Student: Which surface of the target does the binder cover?

Tutor: A sheet face and neighbouring loops of a DUF4309 domain-containing protein from Brevibacillus laterosporus. The 65-residue minibinder pairs a strand with the sheet's edge and lays a helix across its face. All structures and outcomes here are computed, not measured.

Student: The target sequence is MDSEATSKSTTDESSDKPAEPIDENKHKLLLAIKEQAEKGKLKGITPSLGTAYKEIEKTYGKPKSISNVECWTYSYDHPKTTADFFYDHDSCGEELNQVKPTTQLNRITVEPAYYNVKLTENDIRQGLGKPTKAYVNEGYGGYDMYYNVGQYQIFIKIDDNSPDRSVSTISVRIPLDFDK

The starting binder is ETEVYSDAEIVRFLVENYGELEPEDQALVDLVAGSTTDAAIREKLSPYQRYTLFRRKMRVKRAQQ

Backbone model:
């Protein structure tokens, strides 16, 4: 009569999902970002980390703006979001010092909007796992999480004032610490 | 031509453009800074918060042009 006991039987995938299910598109995106980050690239952005400033300027022209926030940030307009490029500077002080033509790109940053997605801290932790380090950034603010991926890092800023703990930016960067 | 913004210029931009921020961003300023004076924006918002609000507003302004 009621032989649909099969419905409760052994559908393998029914029990392994978290209570808030992983968005498969978000998970796939984060793994693709990780794959590119292992190569020193931010998914969808052409230059690799380590590219010299002169090659960036030749390819992309001058940045739309340069702002002194997390040191001097070189911003390029992109259809979906602003892409931020970072270089080593002798000083992150009051006045912009020159970036030498040979100075290397050491961080690329976009917002999740570049990928047509909104992300939360939970999405990052579910997609990428336990961060190498996570901490409140007392200097610049926000909550930072990073993942070592080969010789590079995925660096995530969380807007810890948002109730959703939304991701503000996604970066790939060269590690800043001598100790690795 | 490339525009260069100092911390002080970002603060001024936010003070001048508070009324045109998105409602969620205005609410953040209200919650954290308590007022839209230069002193409140500069002293109570973190550099990251100021930059985030500035970047969002600049993107909107540029898209409207």
């Amino acid at each position: 009569m009621d032989s649909e006991a099969t419905s409760k039987s052994t559908t393998d995938e029914s029990s392994d999902k978290p209570a808030e299910p992983i968005d498969e598109n978000k998970h796939k995106l984060l793994l693709a970002i990780k794959e590119q980050a292992e190569k020193g690239k931010l998914k969808g952005i052409t230059p690799s980390l380590g590219t010299a400033y002169k090659e960036i300027e030749k390819t992309y022209g001058k940045p739309k703006s340069i702002s002194n926030v997390e040191c001097w940030t070189y911003s390029y307009d992109h259809p979906k979001t602003t892409a931020d490029f970072f270089y080593d500077h002798d000083s992150c002080g009051e006045e912009l010092n020159q970036v030498k033509p040979t100075t290397q790109l050491n961080r690329i940053t976009v917002e999740p909007a570049y990928y047509n997605v909104k992300l939360t801290e939970n999405d990052i932790r579910q997609g990428l796992g336990k961060p190498t380090k996570a901490y409140v950034n007392e200097g610049y603010g926000g909550y930072d999480m990073y993942y070592n991926v080969g010789q590079y890092q995925i660096f995530i800023k969380i807007d810890d004032n948002s109730p959703d703990r939304s991701v503000s930016t996604i970066s790939v960067r060269i590690p800043l610490d001598f100790d690795k | 031509e490339t525009e260069v913004y100092s911390d002080a210029e970002i603060v001024r931009f936010l003070v001048e453009n508070y009324g045109e921020l998105e409602p969620e961003d205005q609410a953040l300023v209200d919650l954290v800074a308590g007022s839209t004076t230069d002193a409140a924006i500069r002293e109570k918002l973190s550099p990251y918060q100021r930059y985030t609000l500035f970047r969002r507003k600049m993107r909107v302004k540029r898209a409207q042009q």

How would you categorise Y51K? The binder's Tyr51 touches target Ser67 and Val69 and hydrogen-bonds to Asp84.

Tutor: Affinity-reducing, by prediction, with no reliable pose. Lysine could pair with Asp84 but probably cannot replace the ring's packing.

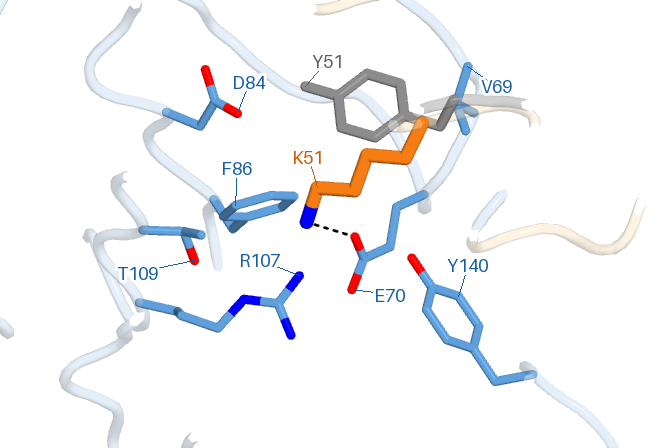
Y51K near target Val69 and Asp84, with the old side chain gray, the new one orange and target residues blue. In every panel, a dashed line is a polar contact in that particular model; the text follows the consensus of the predictions, so the two can differ.

Student: Would L28D, Y48L, Y51L and R62Q compromise the hold? On the target, Leu28 touches Asn161, Tyr48 lies against Gly141, Gly142 and Lys157, Tyr51 bonds to Asp84, and Arg62 pairs with Asp77.

Tutor: Yes, the predicted hold weakens and placement becomes uncertain. Losing the aromatic rings may matter, but no substitution is isolated.

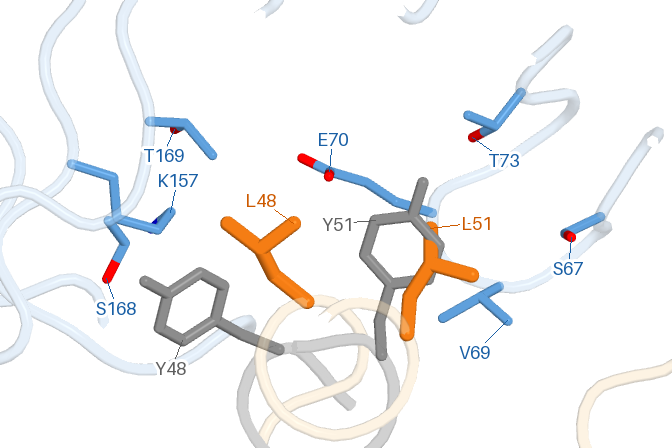
Y48L and Y51L near target Val69, Lys157 and Ser168.

Student: Does binding go down with E1Q, V4Y and S46T? Glu1 grazes target Lys64, Val4 contacts Trp72 and Leu96, and Ser46 bonds to Tyr140's backbone.

Tutor: No, predicted binding stays about level. Gln1 still grazes Lys64, Tyr4 only brushes Ile66, and Thr46 rests on Gly141. The lost contacts seem dispensable or offset, and the starting design stays.

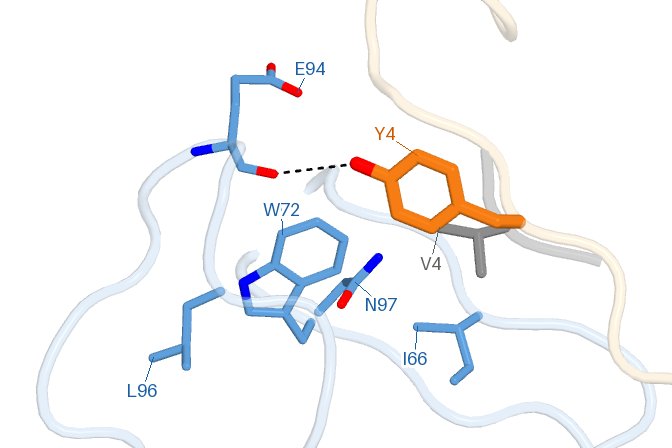
V4Y near target Ile66, Trp72 and Leu96.

Student: Are V4A, Y48I and R59M a gain or a loss? Val4 touches target Trp72 and Leu96, Tyr48 bonds to Ser168, and Arg59 pairs with Glu111.

Tutor: A predicted loss, without a dependable pose. Branched isoleucine may fit poorly where a flat ring lay against glycines, though the lost charge or smaller Ala4 could contribute.

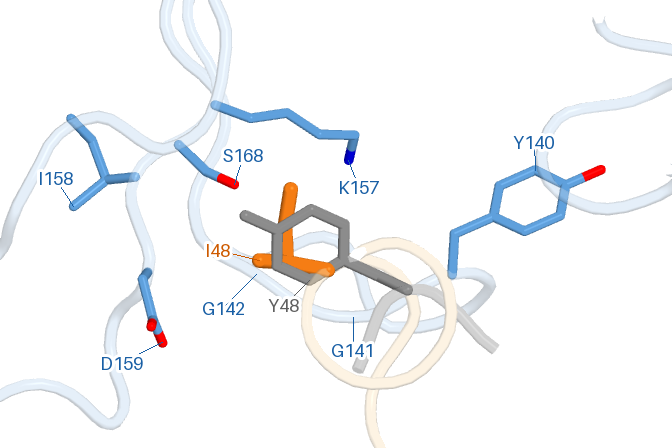
Y48I laid onto the earlier design's pose, near target Gly141, Gly142 and Lys157.

Student: Does A40S favour complex formation? Ala40 has no lasting target contact.

Tutor: Formation is essentially unaffected in the prediction. Ser40 makes no lasting contact either, which probably explains it. The substitution is not kept.

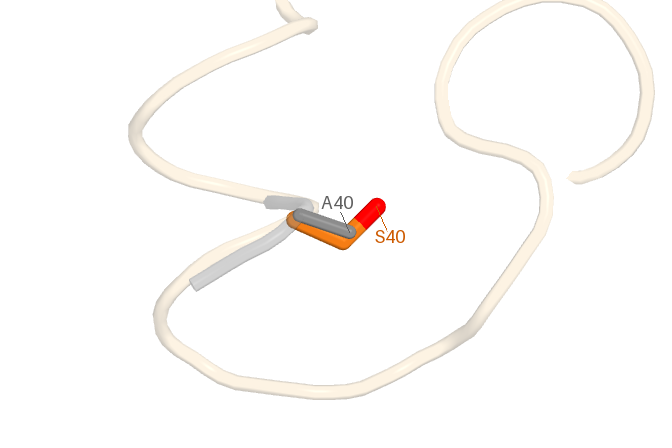
A40S, with no target residue close enough to draw.

Student: Which way would Y5F move binding? Tyr5 touches target Ser65 and Ser67 and pairs its backbone with Ile66 and Asn68.

Tutor: Upward, the prediction says, making this the best design so far. Phe5 keeps the same contacts, so they don't explain the gain.

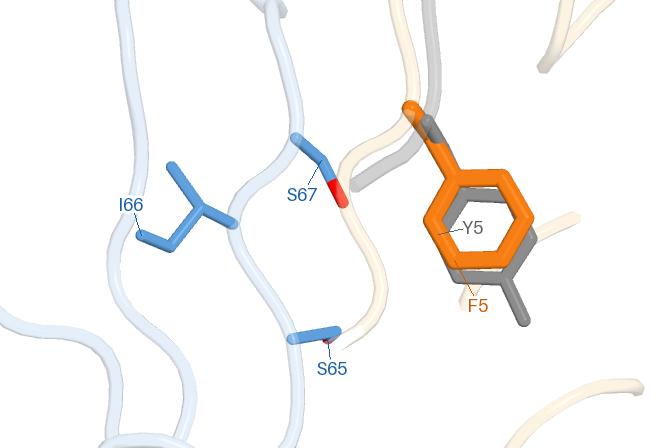
Y5F beside target Ser65, Ile66 and Ser67.

Student: How would you classify E3Y? Glu3 pairs its backbone with target Lys64 and Ile66.

Tutor: As reducing predicted affinity. The pairing survives, and the binder's Arg62 adds packing on Asp77, leaving no clear cause.

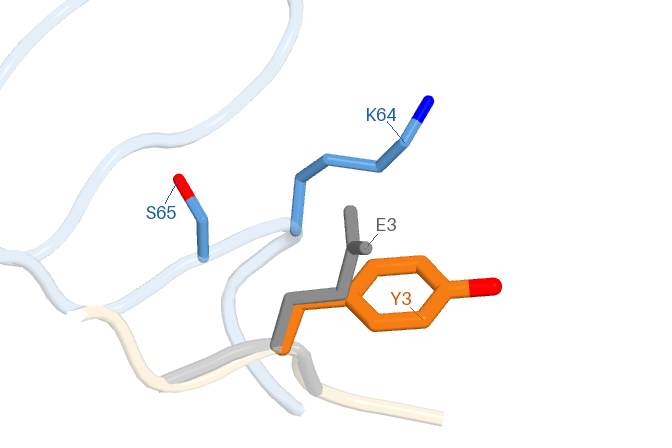
E3Y beside target Lys64 and Ser65.

Student: Would T2L, R55K and R62Y loosen the hold? Thr2 bonds to the backbone of target Pro63, Arg55 pairs with Asp84 and Glu111, and Arg62 with Asp77.

Tutor: Yes, a looser hold is predicted, with no settled pose. Leucine lacks threonine's hydroxyl, lysine bridges carboxylates less readily than arginine, and tyrosine is uncharged; any could matter.

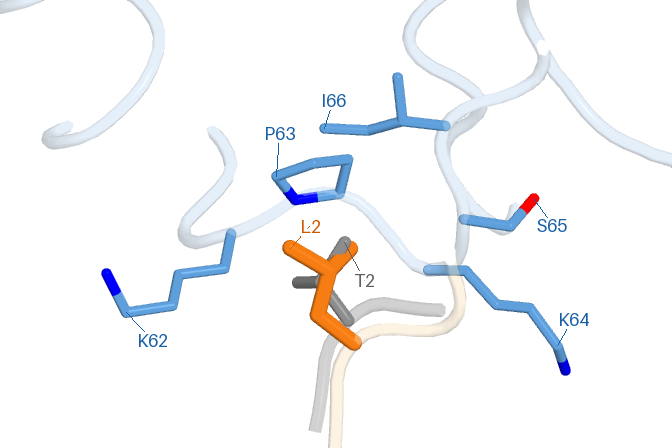
T2L near target Pro63, Ser65 and Ile66.

Student: Does binding fall after P47L, Y48E and R55M? Pro47 rests on target Tyr140, Tyr48 on Gly141 and Gly142, and Arg55 pairs with Asp84 and Glu111.

Tutor: Yes, predicted binding falls sharply, and the pose is unreliable. Removing a ring and a positive charge while adding an acid plausibly suits this carboxylate-rich face badly.

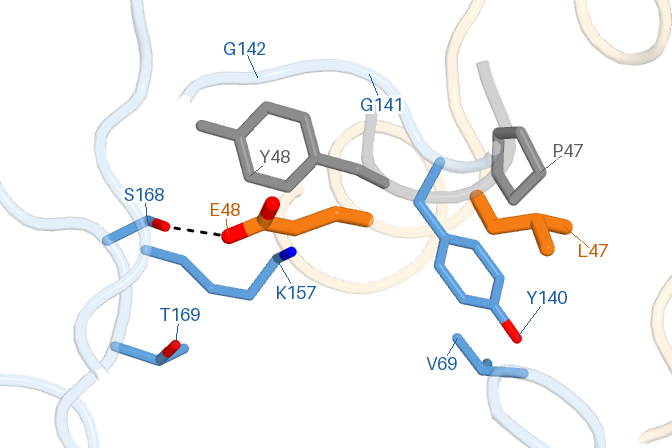
Y48E and P47L near target Tyr140, Gly141 and Lys157.

Student: Is M58K a gain or a loss? Met58 has no consistent target contact.

Tutor: A large predicted gain, and it is carried forward. Lys58 forms a salt bridge with target Asp84 and hydrogen-bonds to Ser75 and Thr82, a polar site that seems made for an amine. The pose shifts: the binder's Tyr51 gains packing on Glu70 and Asp84, while Val4 leaves Trp72 and largely releases Leu96.

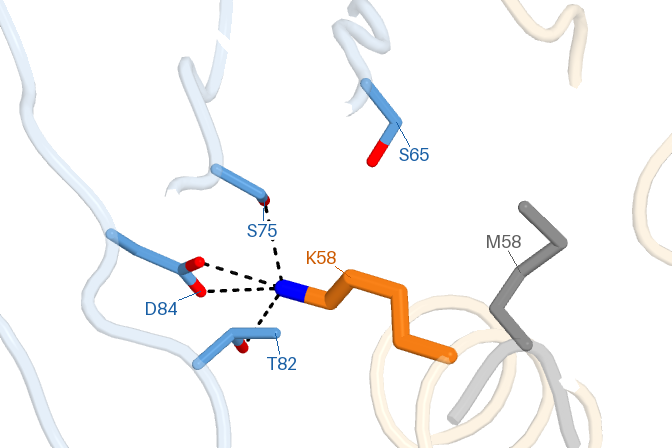
M58K near target Ser75, Thr82 and Asp84.

Student: Do E3R, F5M, Y48F and R50I favour the complex? Glu3 and Phe5 pair with the target's edge strand, Tyr48 bonds to Ser168, and Arg50 to Asn68's backbone.

Tutor: It is strongly disfavoured in the prediction, with no trustworthy placement. Phe48 and Ile50 cannot form side-chain hydrogen bonds, but the strand substitutions may share responsibility.

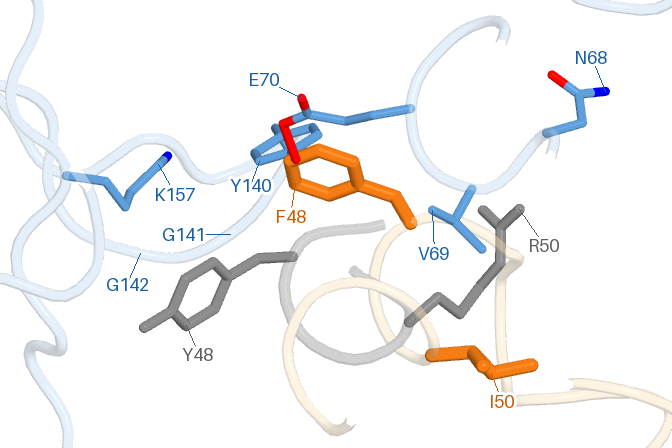
Y48F and R50I laid onto the earlier design's pose, near target Asn68, Gly141 and Lys157.

Student: Where would E3Y, V4I and D7L take binding? Glu3 pairs with target Lys64 and Ile66, Val4 brushes Ile66 and Leu96, and Asp7 grazes Val69.

Tutor: Upward, by prediction, giving the best design so far. Tyr3 adds packing on Lys64, Ile4 on Leu96 and Leu7 on Val69, while the binder's Arg42 and Arg50 gain bonds to the target's backbone. Better hydrophobic cover may be responsible. E3Y alone was unfavourable earlier, so its share is doubtful.

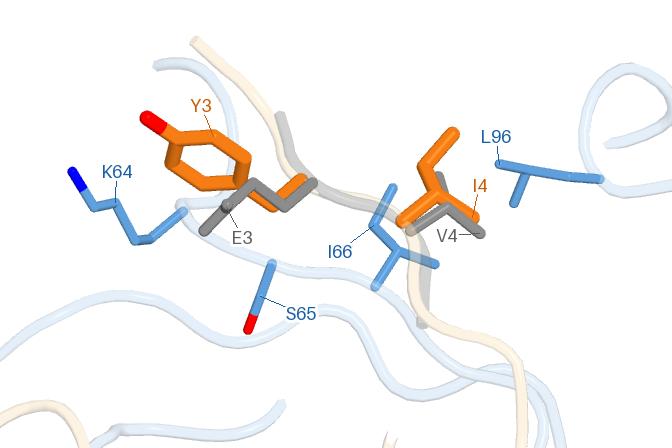
E3Y and V4I near target Lys64, Ile66 and Leu96.

Student: What category does Y51F fall into? Tyr51 now contacts target Val69, Glu70, Phe86 and Thr109 and hydrogen-bonds to Asp84.

Tutor: Strongly affinity-reducing, as modelled. Phe51 touches only Glu70 and Thr169, and the binder's Phe54 loses Ser67. The hydroxyl's bond to Asp84 probably seats the ring. With the earlier lysine result, this suggests both ring and hydroxyl matter.

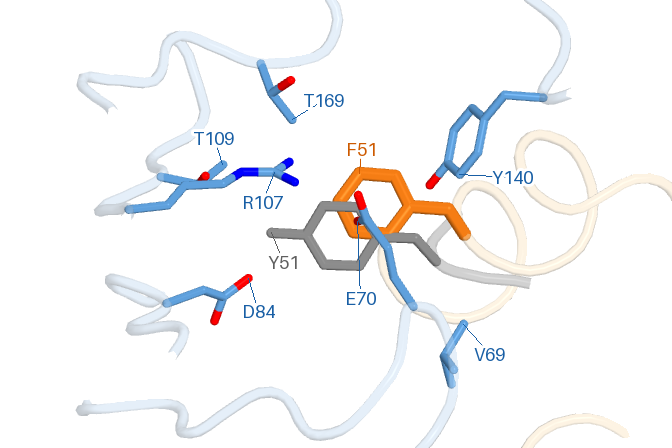
Y51F near target Glu70, Asp84 and Thr169.

Student: Would I4V, S6T and K58R weaken the hold? Ile4 touches target Leu96, Ser6 grazes Ser67, and Lys58 bonds to Ser75, Thr82 and Asp84.

Tutor: Yes, a weaker hold is expected. Val4 loses Leu96, and Thr6 makes no regular contact. Arg58 keeps the salt bridge but loses the hydrogen bonds to Ser75 and Thr82. Its broader tip may fit less well, though that effect isn't isolated.

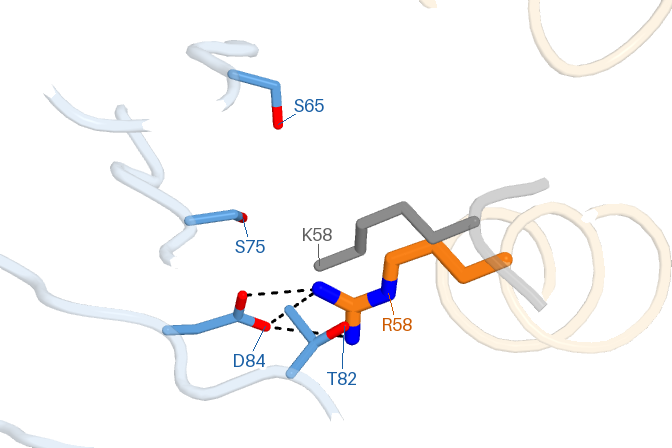
K58R near target Ser75, Thr82 and Asp84.

Student: Does binding drop with Y3E, F5Y, S46D and R62L? Tyr3 and Phe5 pair with the target's edge strand, Ser46 bonds to Tyr140's backbone, and Arg62 pairs with Asp77 and bonds to the backbone of His78 and Thr81.

Tutor: No, predicted binding rises, and these substitutions are kept. Strand pairing persists, Asp46 rests on Tyr140, and Leu62 nestles against Asp77, Lys80 and Thr81. Packing may suffice at that loop, but credit cannot be divided. Tyr5 returns despite the earlier gain from Phe5, so its effect may be masked or depend on context.

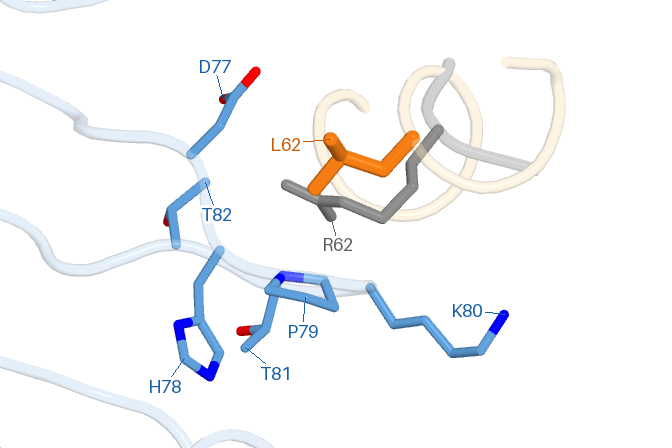
R62L near target Asp77, Lys80 and Thr81.

Student: Which design is best overall?

Tutor: That last candidate, predicted to bind far better than the start, with a confidently modelled interface. It carries V4I, D7L, S46D, M58K and R62L.

Its sequence is ETEIYSLAEIVRFLVENYGELEPEDQALVDLVAGSTTDAAIREKLDPYQRYTLFRRKKRVKLAQQ

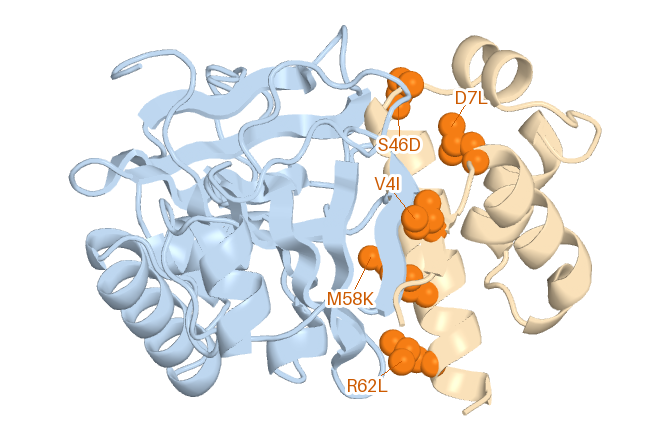
The final complex, with the target pale blue, the binder pale orange and side chains differing from the start as orange spheres.

Student: What does this target want from a binder?

Tutor: The predictions favor backbone pairing from binder positions 3 and 5 to the target's edge strand, with Thr2 alongside and hydrophobic side chains at 4 and 7 covering Leu96 and Val69. On the helix, they most clearly favor Tyr51 and Lys58, both engaging target Asp84. Tyr48 against the target's glycines and Arg55 near Glu111 also look worth keeping, though they were only replaced alongside other residues. Leucine suits position 62 in the final combination. Avoid stripping the ring or hydroxyl from position 51, and be wary of replacing Tyr48, swapping Lys58 for arginine or removing positive charge facing Glu111.